User: The target is human microtubule-associated protein 1 light chain 3 gamma: MPPPQKIPSVRPFKQRKSLAIRQEEVAGIRAKFPNKIPVVVERYPRETFLPPLDKTKFLVPQELTMTQFLSIIRSRMVLRATEAFYLLVNNKSLVSMSATMAEIYRDYKDEDGFVYMTYASQETFG

The starting nanobody is: EVQLVESGGGLVQPGGSLRLSCAASGFTISSYYMSWVRQAPGKGLEWIGRISTSGSTKYNPSLKSLVTISRDNSKNTLYLQMNSLRAEDTATYYCAREEYDEEYPIPNAMDYWGQGTTVTVSS

Backbone model:
């Protein structure tokens, strides 16, 4: 029986697509949904416990809180009630759970126009 | 102005059937995903189902056998048919317009809601 394998991960979105392509994607999103915030949610690179999400890109309302978004992300994983995870903004920052997506967008948006988050089973990595 | 107005609620006996209507104005109902949601007294919102722009439907698995969503594009009206009603189906029923994108999930996608119509199931 072969050893357990990591699911072959696709490289992070920023590494797969150029800045120009990512900006063009955001421009298309903005034309269709001008009041939504585009968010990329990816598994932390060293994460081995949490399952992959079925979707990695989301369009979220500006008033959505981090508490609400974490709950949405959790519902898309198959986790036991006692299992927890963290959302990090820009792969390193824990933000207030009461922060809205509008506030996070203002403070953390990437130059391409996306907000980037990673999910992890451990609060601190390396 | 986008408006959604639900009607057809009322008192019904257990085992009965009821058809709710949702009249839309200010937009073409067939150009959007449309949803039914309910709220029982003292409870949270419960999603019932959705009809796509093409007319295909998807339902809450726990309610799937009890409900049917349809629309009449000529009347710009959404319908919810409910059968075999029970006391636990007592709730306020809302229709909502839903933003949808095939590629990007949109949490909390319902941008316009009606005021609701109340269904009471009691013997």
């Amino acid at each position: 029986m072969p050893p357990p394998q990591k699911i072959p991960s696709v490289r992070p979105f920023k590494q797969r697509k150029s800045l120009a392509i990512r900006q063009e994607e955001v421009a298309g999103i903005r034309a269709k949904f001008p009041n939504k915030i585009p968010v990329v949610v990816e598994r932390y690179p060293r994460e081995t416990f949490l399952p992959p999400l079925d979707k990695t890109k989301f369009l979220v309302p500006q008033e959505l809180t981090m508490t609400q978004f974490l709950s949405i992300i959790r519902s898309r994983m198959v986790l036991r009630a006692t299992e927890a995870f963290y959302l990090l903004v820009n792969n390193k920052s824990l933000v207030s759970m009461s922060a809205t997506m509008a506030e996070i967008y203002r403070d953390y948006k990437d130059e391409d126009g996306f907000v980037y988050m990673t999910y992890a089973s451990q609060e601190t990595f390396g | 102005e986008v408006q959604l107005v639900e009607s057809g609620g009322g008192l019904v006996q257990p085992g009965g059937s009821l058809r709710l209507s949702c009249a839309a104005s200010g937009f073409t109902i067939s150009s959007y995903y449309m949803s039914w949601v309910r709220q029982a007294p003292g409870k949270g919102l419960e999603w019932i189902g959705r009809i796509s722009t093409s007319g295909s439907t998807k339902y809450n698995p726990s309610l799937k056998s009890l409900v049917t969503i349809s629309r009449d594009n000529s009347k710009n009206t959404l319908y919810l048919q409910m059968n075999s009603l029970r006391a636990e189906d007592t709730a306020t029923y809302y229709c909502a317009r839903e933003e949808y994108d095939e590629e990007y999930p949109i949490p909390n996608a319902m941008d316009y809601w009606g005021q609701g119509t109340t269904v009471t199931v009691s013997s």

Where do they meet?

Model: The binder's CDR3 loop lies along a target strand running from Lys57 to Val60, flanked by hydrophobic Ile29, Phe33 and Ile72 and charged Glu25, Lys32, Lys36 and Arg76. Numbering is sequential along each chain, with no antibody scheme. All the structures, gains, losses and neutral effects here are computational estimates, not measurements. Each design is compared with the baseline, the best one so far.

User: What happens with binder Glu99 to Gln and Tyr104 to Lys?

Model: Predicted affinity is far lower, and no reliable pose emerges. In the starting design, Glu99 forms a salt bridge with target Lys36, while Tyr104 hydrogen-bonds to target Glu25 and rests against Ile29, Lys57 and Leu59. Losing either the charge or the ring could be responsible.

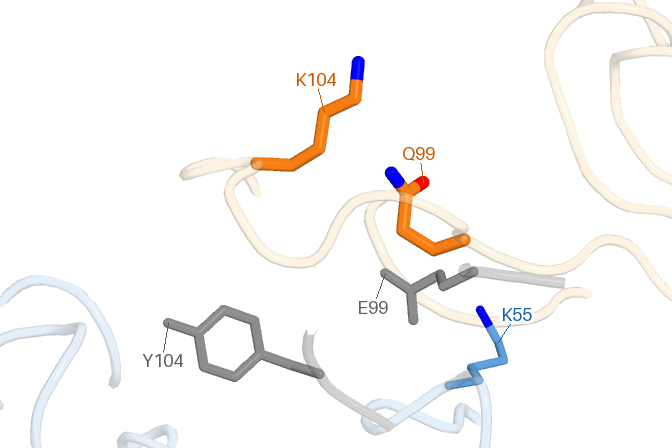
Tyr104 to Lys and Glu99 to Gln near target Lys55, with the old binder overlaid on the new pose, old side chains gray, new ones orange and target residues blue. Dashes in these pictures mark polar contacts in a single prediction; the text follows the consensus of the predictions, so the two can differ.

User: And Pro105 to Tyr with Ile106 to Trp?

Model: Predicted affinity is about the same, so the baseline stands. Tyr105 keeps proline's contacts with target Lys55, Phe58, Leu59 and Arg76, adding a backbone hydrogen bond to Lys57. Trp106 leaves target Phe33 and reaches Val60, Pro61, Leu64 and Ile72. The pose shifts and some neighboring contacts disappear, perhaps offsetting the gains.

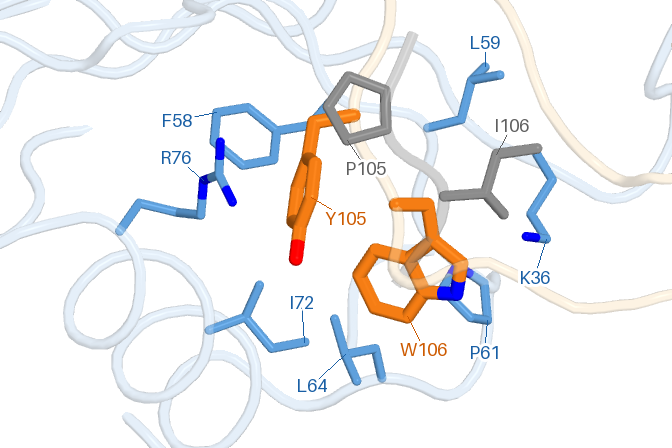
Pro105 to Tyr and Ile106 to Trp among target Phe58, Leu59, Leu64 and Arg76.

User: What about Ile106 to Val and Asn108 to Gly?

Model: This is a much poorer predicted binder, with no dependable placement. Ile106 normally touches target Phe33 and Leu59, while Asn108 only grazes target Pro61 and Leu64. Valine may fall short of its partners, or glycine may loosen the loop.

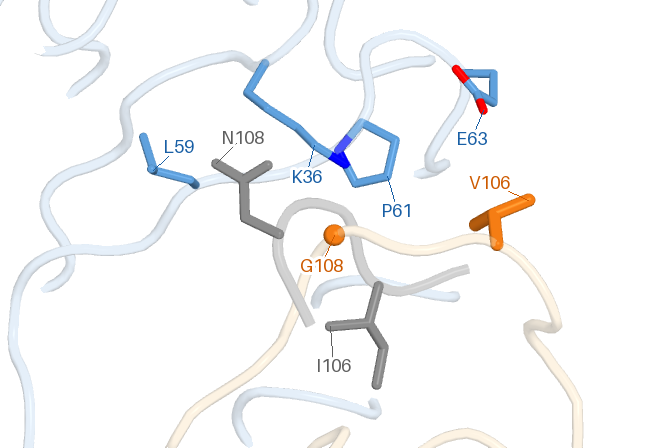
Ile106 to Val and Asn108 to Gly near target Lys36, Leu59 and Pro61, old binder overlaid on the new pose.

User: How does Glu103 to Asp with Pro107 to Ile fare?

Model: The modelled interaction gets stronger, and both changes enter the baseline. Glu103 sits close to the like charge of target Glu25, which the shorter Asp103 avoids. Ile107 retains target Val60 and Ile72, adds Phe58, Pro61 and Leu64, and hydrogen-bonds to the Leu59 backbone. Unlike proline, isoleucine has a backbone NH available for strand pairing. Either change could supply the gain.

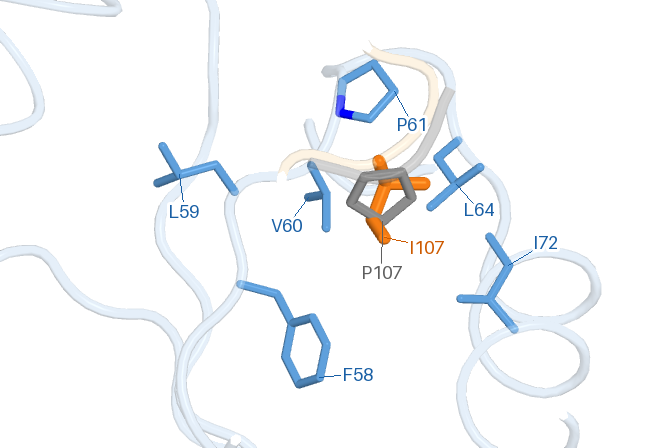
Pro107 to Ile beside target Leu59, Val60, Leu64 and Ile72.

User: What about binder Lys58 to Glu and Glu99 to Leu?

Model: Predicted affinity is higher, and both are carried forward. Binder position 58, in CDR2, has no lasting target contact either way. Leu99 trades the salt bridge with target Lys36 for contact with Phe33, whose ring suits a nonpolar neighbor. Binder Tyr104 also gains target Phe58 and Phe114, and the binder's Ile107 backbone bonds to target Lys36. Neither change can take sole credit.

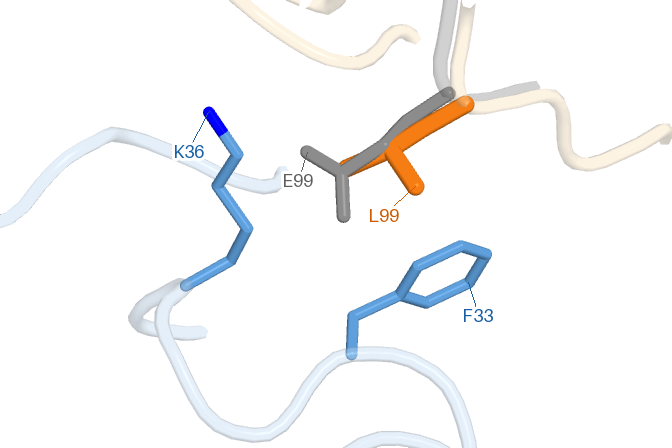
Glu99 to Leu beside target Phe33 and Lys36.

User: And Asp101 to His alone?

Model: It is a better predicted binder and becomes the baseline. His101 gives up aspartate's salt bridge with target Lys32, keeps Phe33 and adds Ile29. Covering this hydrophobic patch with a ring seems worth more than the charge pair.

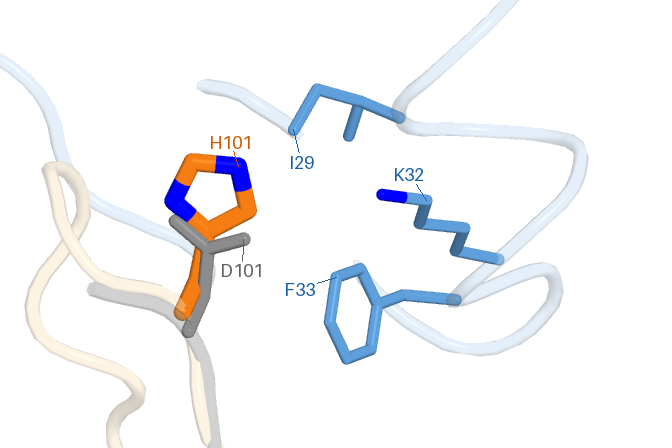
Asp101 to His beside target Ile29, Lys32 and Phe33.

User: What comes of His101 to Tyr with Asp103 to Tyr?

Model: The modelled interaction gets much weaker, and the pose is uncertain. His101 fits against target Ile29 and Phe33, whereas Asp103 only brushes target Lys55 and Lys57. Two large rings may crowd the loop, but there are no trustworthy new contacts to confirm that.

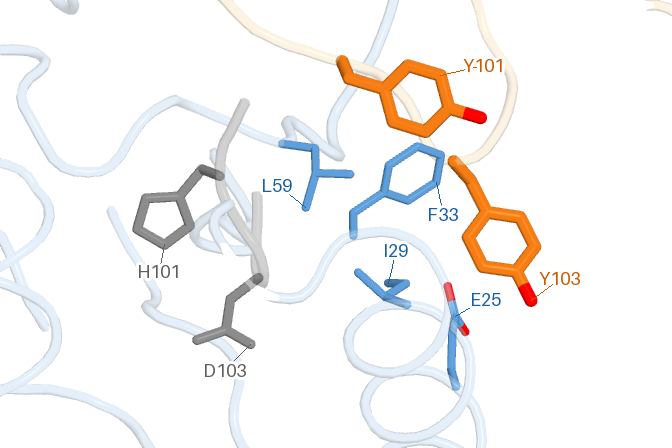
His101 to Tyr and Asp103 to Tyr near target Glu25, Ile29 and Phe33, old binder overlaid on the new pose.

User: How about binder Met34 to Asn and Tyr104 to Phe?

Model: Predicted affinity is lower. Phe104 keeps the ring contacts but lacks the hydroxyl that bonds to target Glu25, and binder Ile107 loses target Leu64. Neither residue at position 34, in CDR1, steadily touches the target, so any effect there is probably indirect.

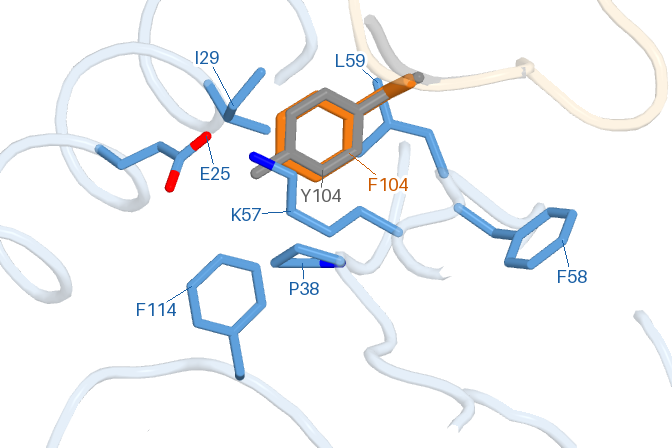
Tyr104 to Phe among target Glu25, Ile29, Leu59 and Phe114.

User: What does Ile107 to Pro do?

Model: It makes a poorer predicted binder. Proline still touches target Val60 and Ile72, but loses Pro61, Leu64 and the hydrogen bonds to Leu59 and Lys36. Binder Asn108 also loses its backbone bond to target Lys36. This single change shows that isoleucine contributes, probably through both packing and backbone pairing.

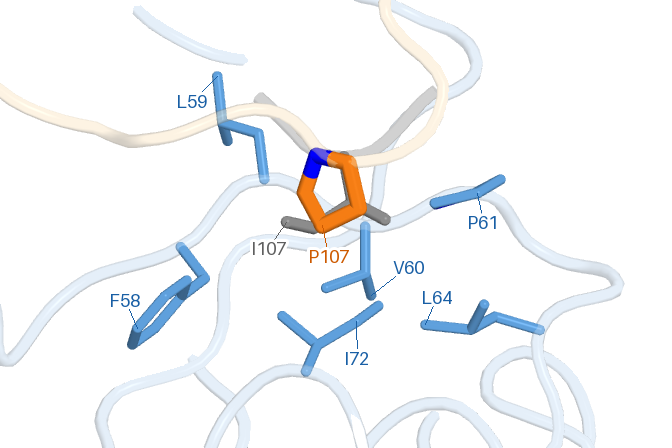
Ile107 to Pro beside target Leu59, Val60, Pro61 and Ile72.

User: And His101 to Val with Ile106 to Trp?

Model: Predicted affinity is much lower, without a credible pose. Valine may not cover target Ile29 and Phe33 as histidine does, and tryptophan may not fit isoleucine's place among target Phe33, Lys36 and Leu59. Trp106 is tolerated in the earlier, shifted pose, so any misfit would depend on its surroundings.

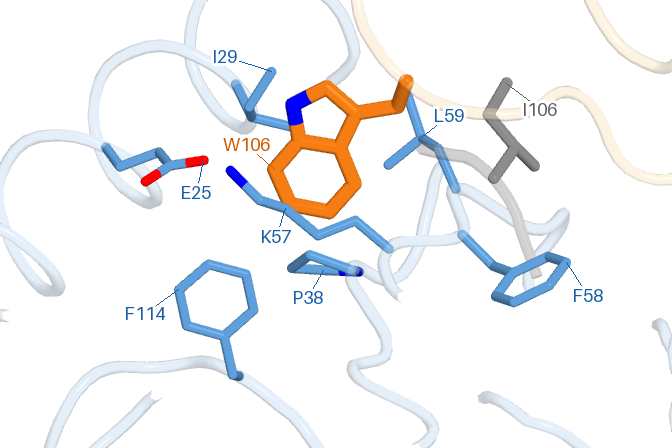
Ile106 to Trp near target Ile29, Leu59 and Phe114, old binder overlaid on the new pose.

User: What about Tyr104 to Phe by itself?

Model: The modelled interaction is essentially unchanged, and the baseline keeps tyrosine. Phe104 loses the hydrogen bond to target Glu25 but still nestles among Ile29, Lys57, Phe58, Leu59 and Phe114. The hydroxyl appears dispensable, which points to Met34 to Asn as the liability in the earlier pair, possibly through disturbing the nanobody's core.

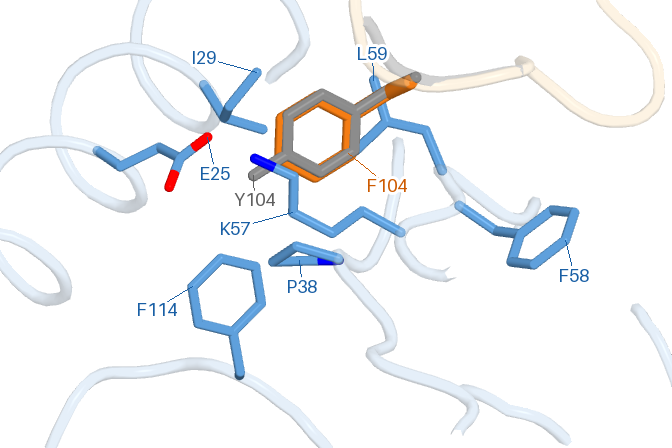
Tyr104 to Phe among target Glu25, Lys57, Phe58 and Phe114.

User: How do Leu99 to Glu and Pro105 to Gly fare?

Model: The modelled interaction gets weaker. Glu99 regains the salt bridge with target Lys36 and still touches Phe33. Gly105 pairs with the target backbone at Lys57 and Leu59, but has no side chain to cover Lys55, Phe58 and Arg76. Lost packing, extra flexibility or the restored charge could each contribute.

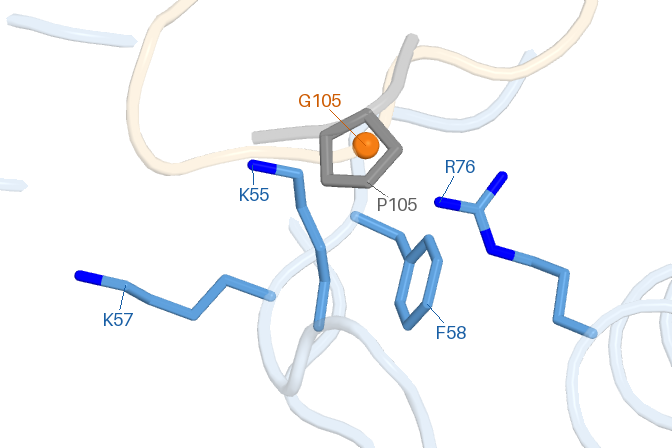
Pro105 to Gly beside target Lys55, Lys57, Phe58 and Arg76.

User: And Leu99 to Val?

Model: That is a poorer predicted binder. Both side chains touch target Phe33, and binder Tyr104 even gains packing against target Glu25, so the contacts do not explain the drop. Leucine's longer reach may give a better fit.

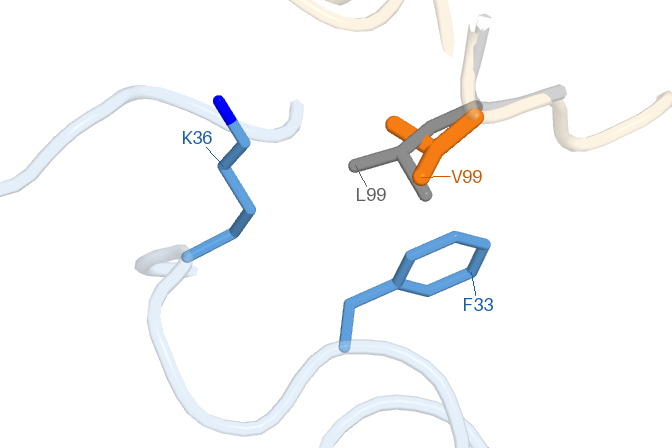
Leu99 to Val beside target Phe33 and Lys36.

User: What happens with Pro105 to Tyr and Asn108 to Gln?

Model: Predicted affinity is slightly lower. Tyr105 adds a backbone bond to target Lys57 but loses contact with Lys55. Gln108 preserves asparagine's contacts with target Lys36 and Pro61, while binder Ile106 slips off target Lys36. These small exchanges reveal no clear cause.

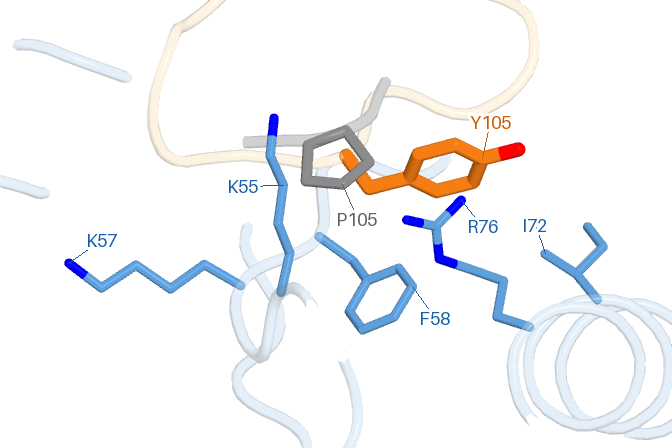
Pro105 to Tyr beside target Lys55, Lys57, Phe58 and Arg76.

User: What about Tyr104 to Gln with Asn108 to Phe?

Model: The design is a far poorer predicted binder and cannot be placed reliably. Gln104 removes the ring that sits among target Ile29, Leu59 and Phe114, while Phe108 adds bulk where asparagine meets target Pro61. The result resembles the Lys104 design, suggesting that the ring matters, though both carry a second change.

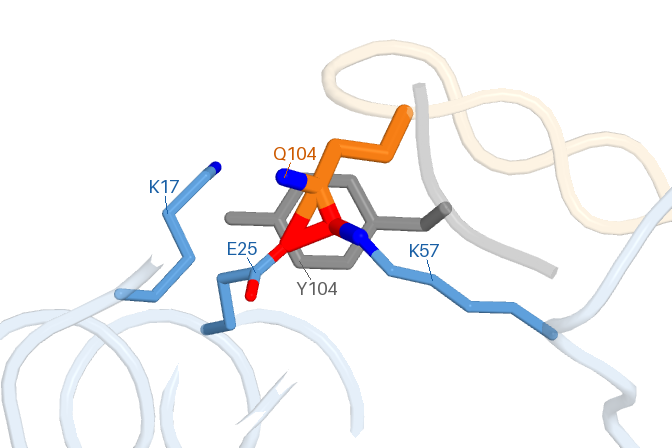
Tyr104 to Gln near target Lys17, Glu25 and Lys57, old binder overlaid on the new pose.

User: And binder Glu58 to Leu with Pro105 to Arg?

Model: Predicted affinity stays about level, so neither is kept. Binder position 58 still makes no lasting contact. Arg105 keeps target Phe58 and Arg76 and forms a salt bridge with Asp54, but repulsion from Arg76 may cancel that benefit.

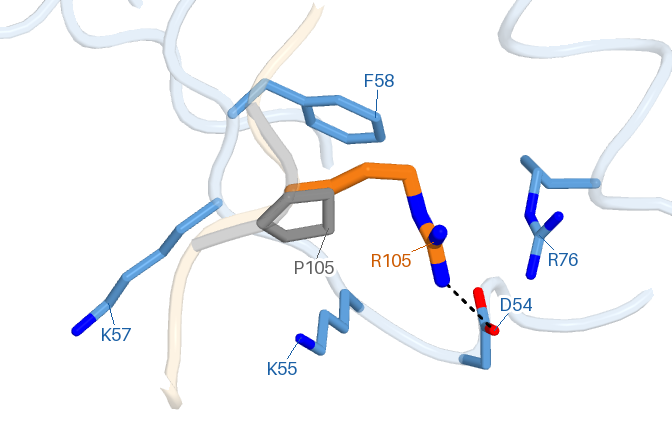
Pro105 to Arg among target Asp54, Phe58 and Arg76.

User: How about His101 to Asp and Pro105 to Ser?

Model: Together they weaken the modelled interaction. Asp101 recovers the salt bridge with target Lys32 but loses Ile29. Ser105 hydrogen-bonds to target Arg76, giving up proline's packing there and on Lys55. The result agrees with the earlier preference for His101, leaving serine's own effect unclear.

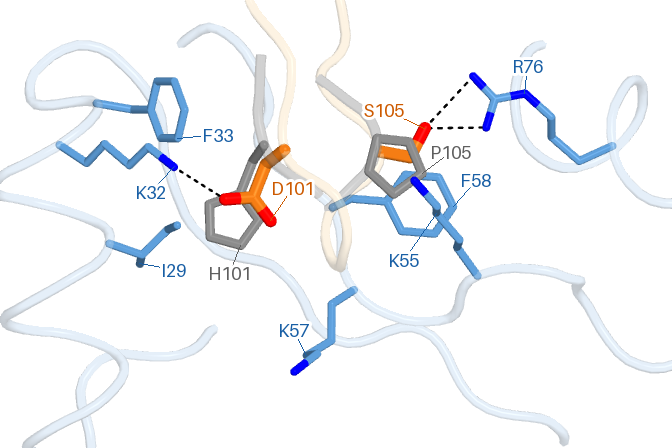
Pro105 to Ser and His101 to Asp with target Ile29, Lys32, Phe58 and Arg76.

User: What do Asp103 to Glu and Pro105 to Trp do?

Model: They lower predicted affinity. Glu103 reaches a salt bridge with target Lys57 but again approaches the negative Glu25. Trp105 keeps proline's partners and adds target Asp54, while binder Ile106 loses target Lys36. Repulsion or a strained loop might outweigh the added contacts.

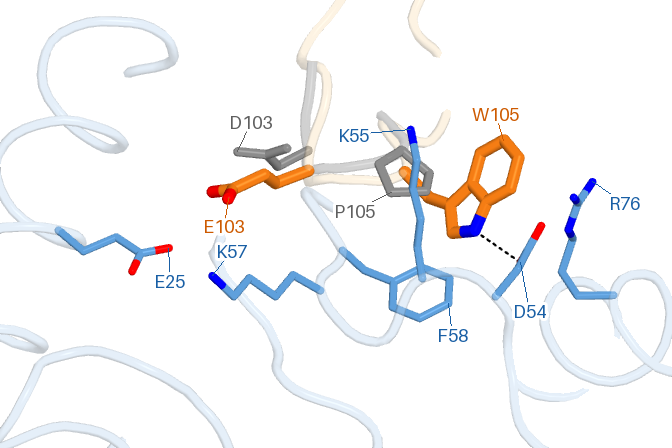
Pro105 to Trp and Asp103 to Glu with target Glu25, Asp54, Lys57 and Arg76.

User: Which design is best overall?

Model: The one combining Lys58 to Glu, Glu99 to Leu, Asp101 to His, Glu103 to Asp and Pro107 to Ile. It is a far better predicted binder than the start, with moderate confidence in its modelled interface.

Its sequence is: EVQLVESGGGLVQPGGSLRLSCAASGFTISSYYMSWVRQAPGKGLEWIGRISTSGSTEYNPSLKSLVTISRDNSKNTLYLQMNSLRAEDTATYYCARELYHEDYPIINAMDYWGQGTTVTVSS

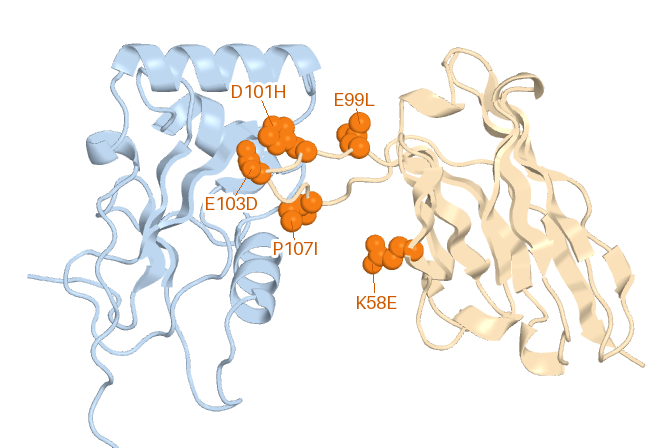
The whole final complex, with the target pale blue, the binder pale orange and side chains that differ from the start as orange spheres.

User: So what does this target want from a binder?

Model: The predictions favor a CDR3 that pairs its backbone with target Leu59 and covers the surrounding hydrophobic surface. The clearest preferences, from single changes, are Ile107 over proline against target Val60, Pro61, Leu64 and Ile72; His101 over aspartate against target Ile29 and Phe33; and Leu99 over valine on target Phe33.

Paired changes give softer guidance. Binder position 104 appears to need an aromatic ring, with tyrosine and phenylalanine about equal. Ile106 supplies a medium-sized hydrophobic side chain between target Phe33 and Leu59, and the Asn108 backbone holds target Lys36. No design replacing binder Pro105 improves on its baseline, although tyrosine and arginine can be tolerated.

The predictions argue against glutamate at binder position 103 near target Glu25, against asparagine in place of binder Met34, and against trading hydrophobic packing for salt bridges at the rim of the site.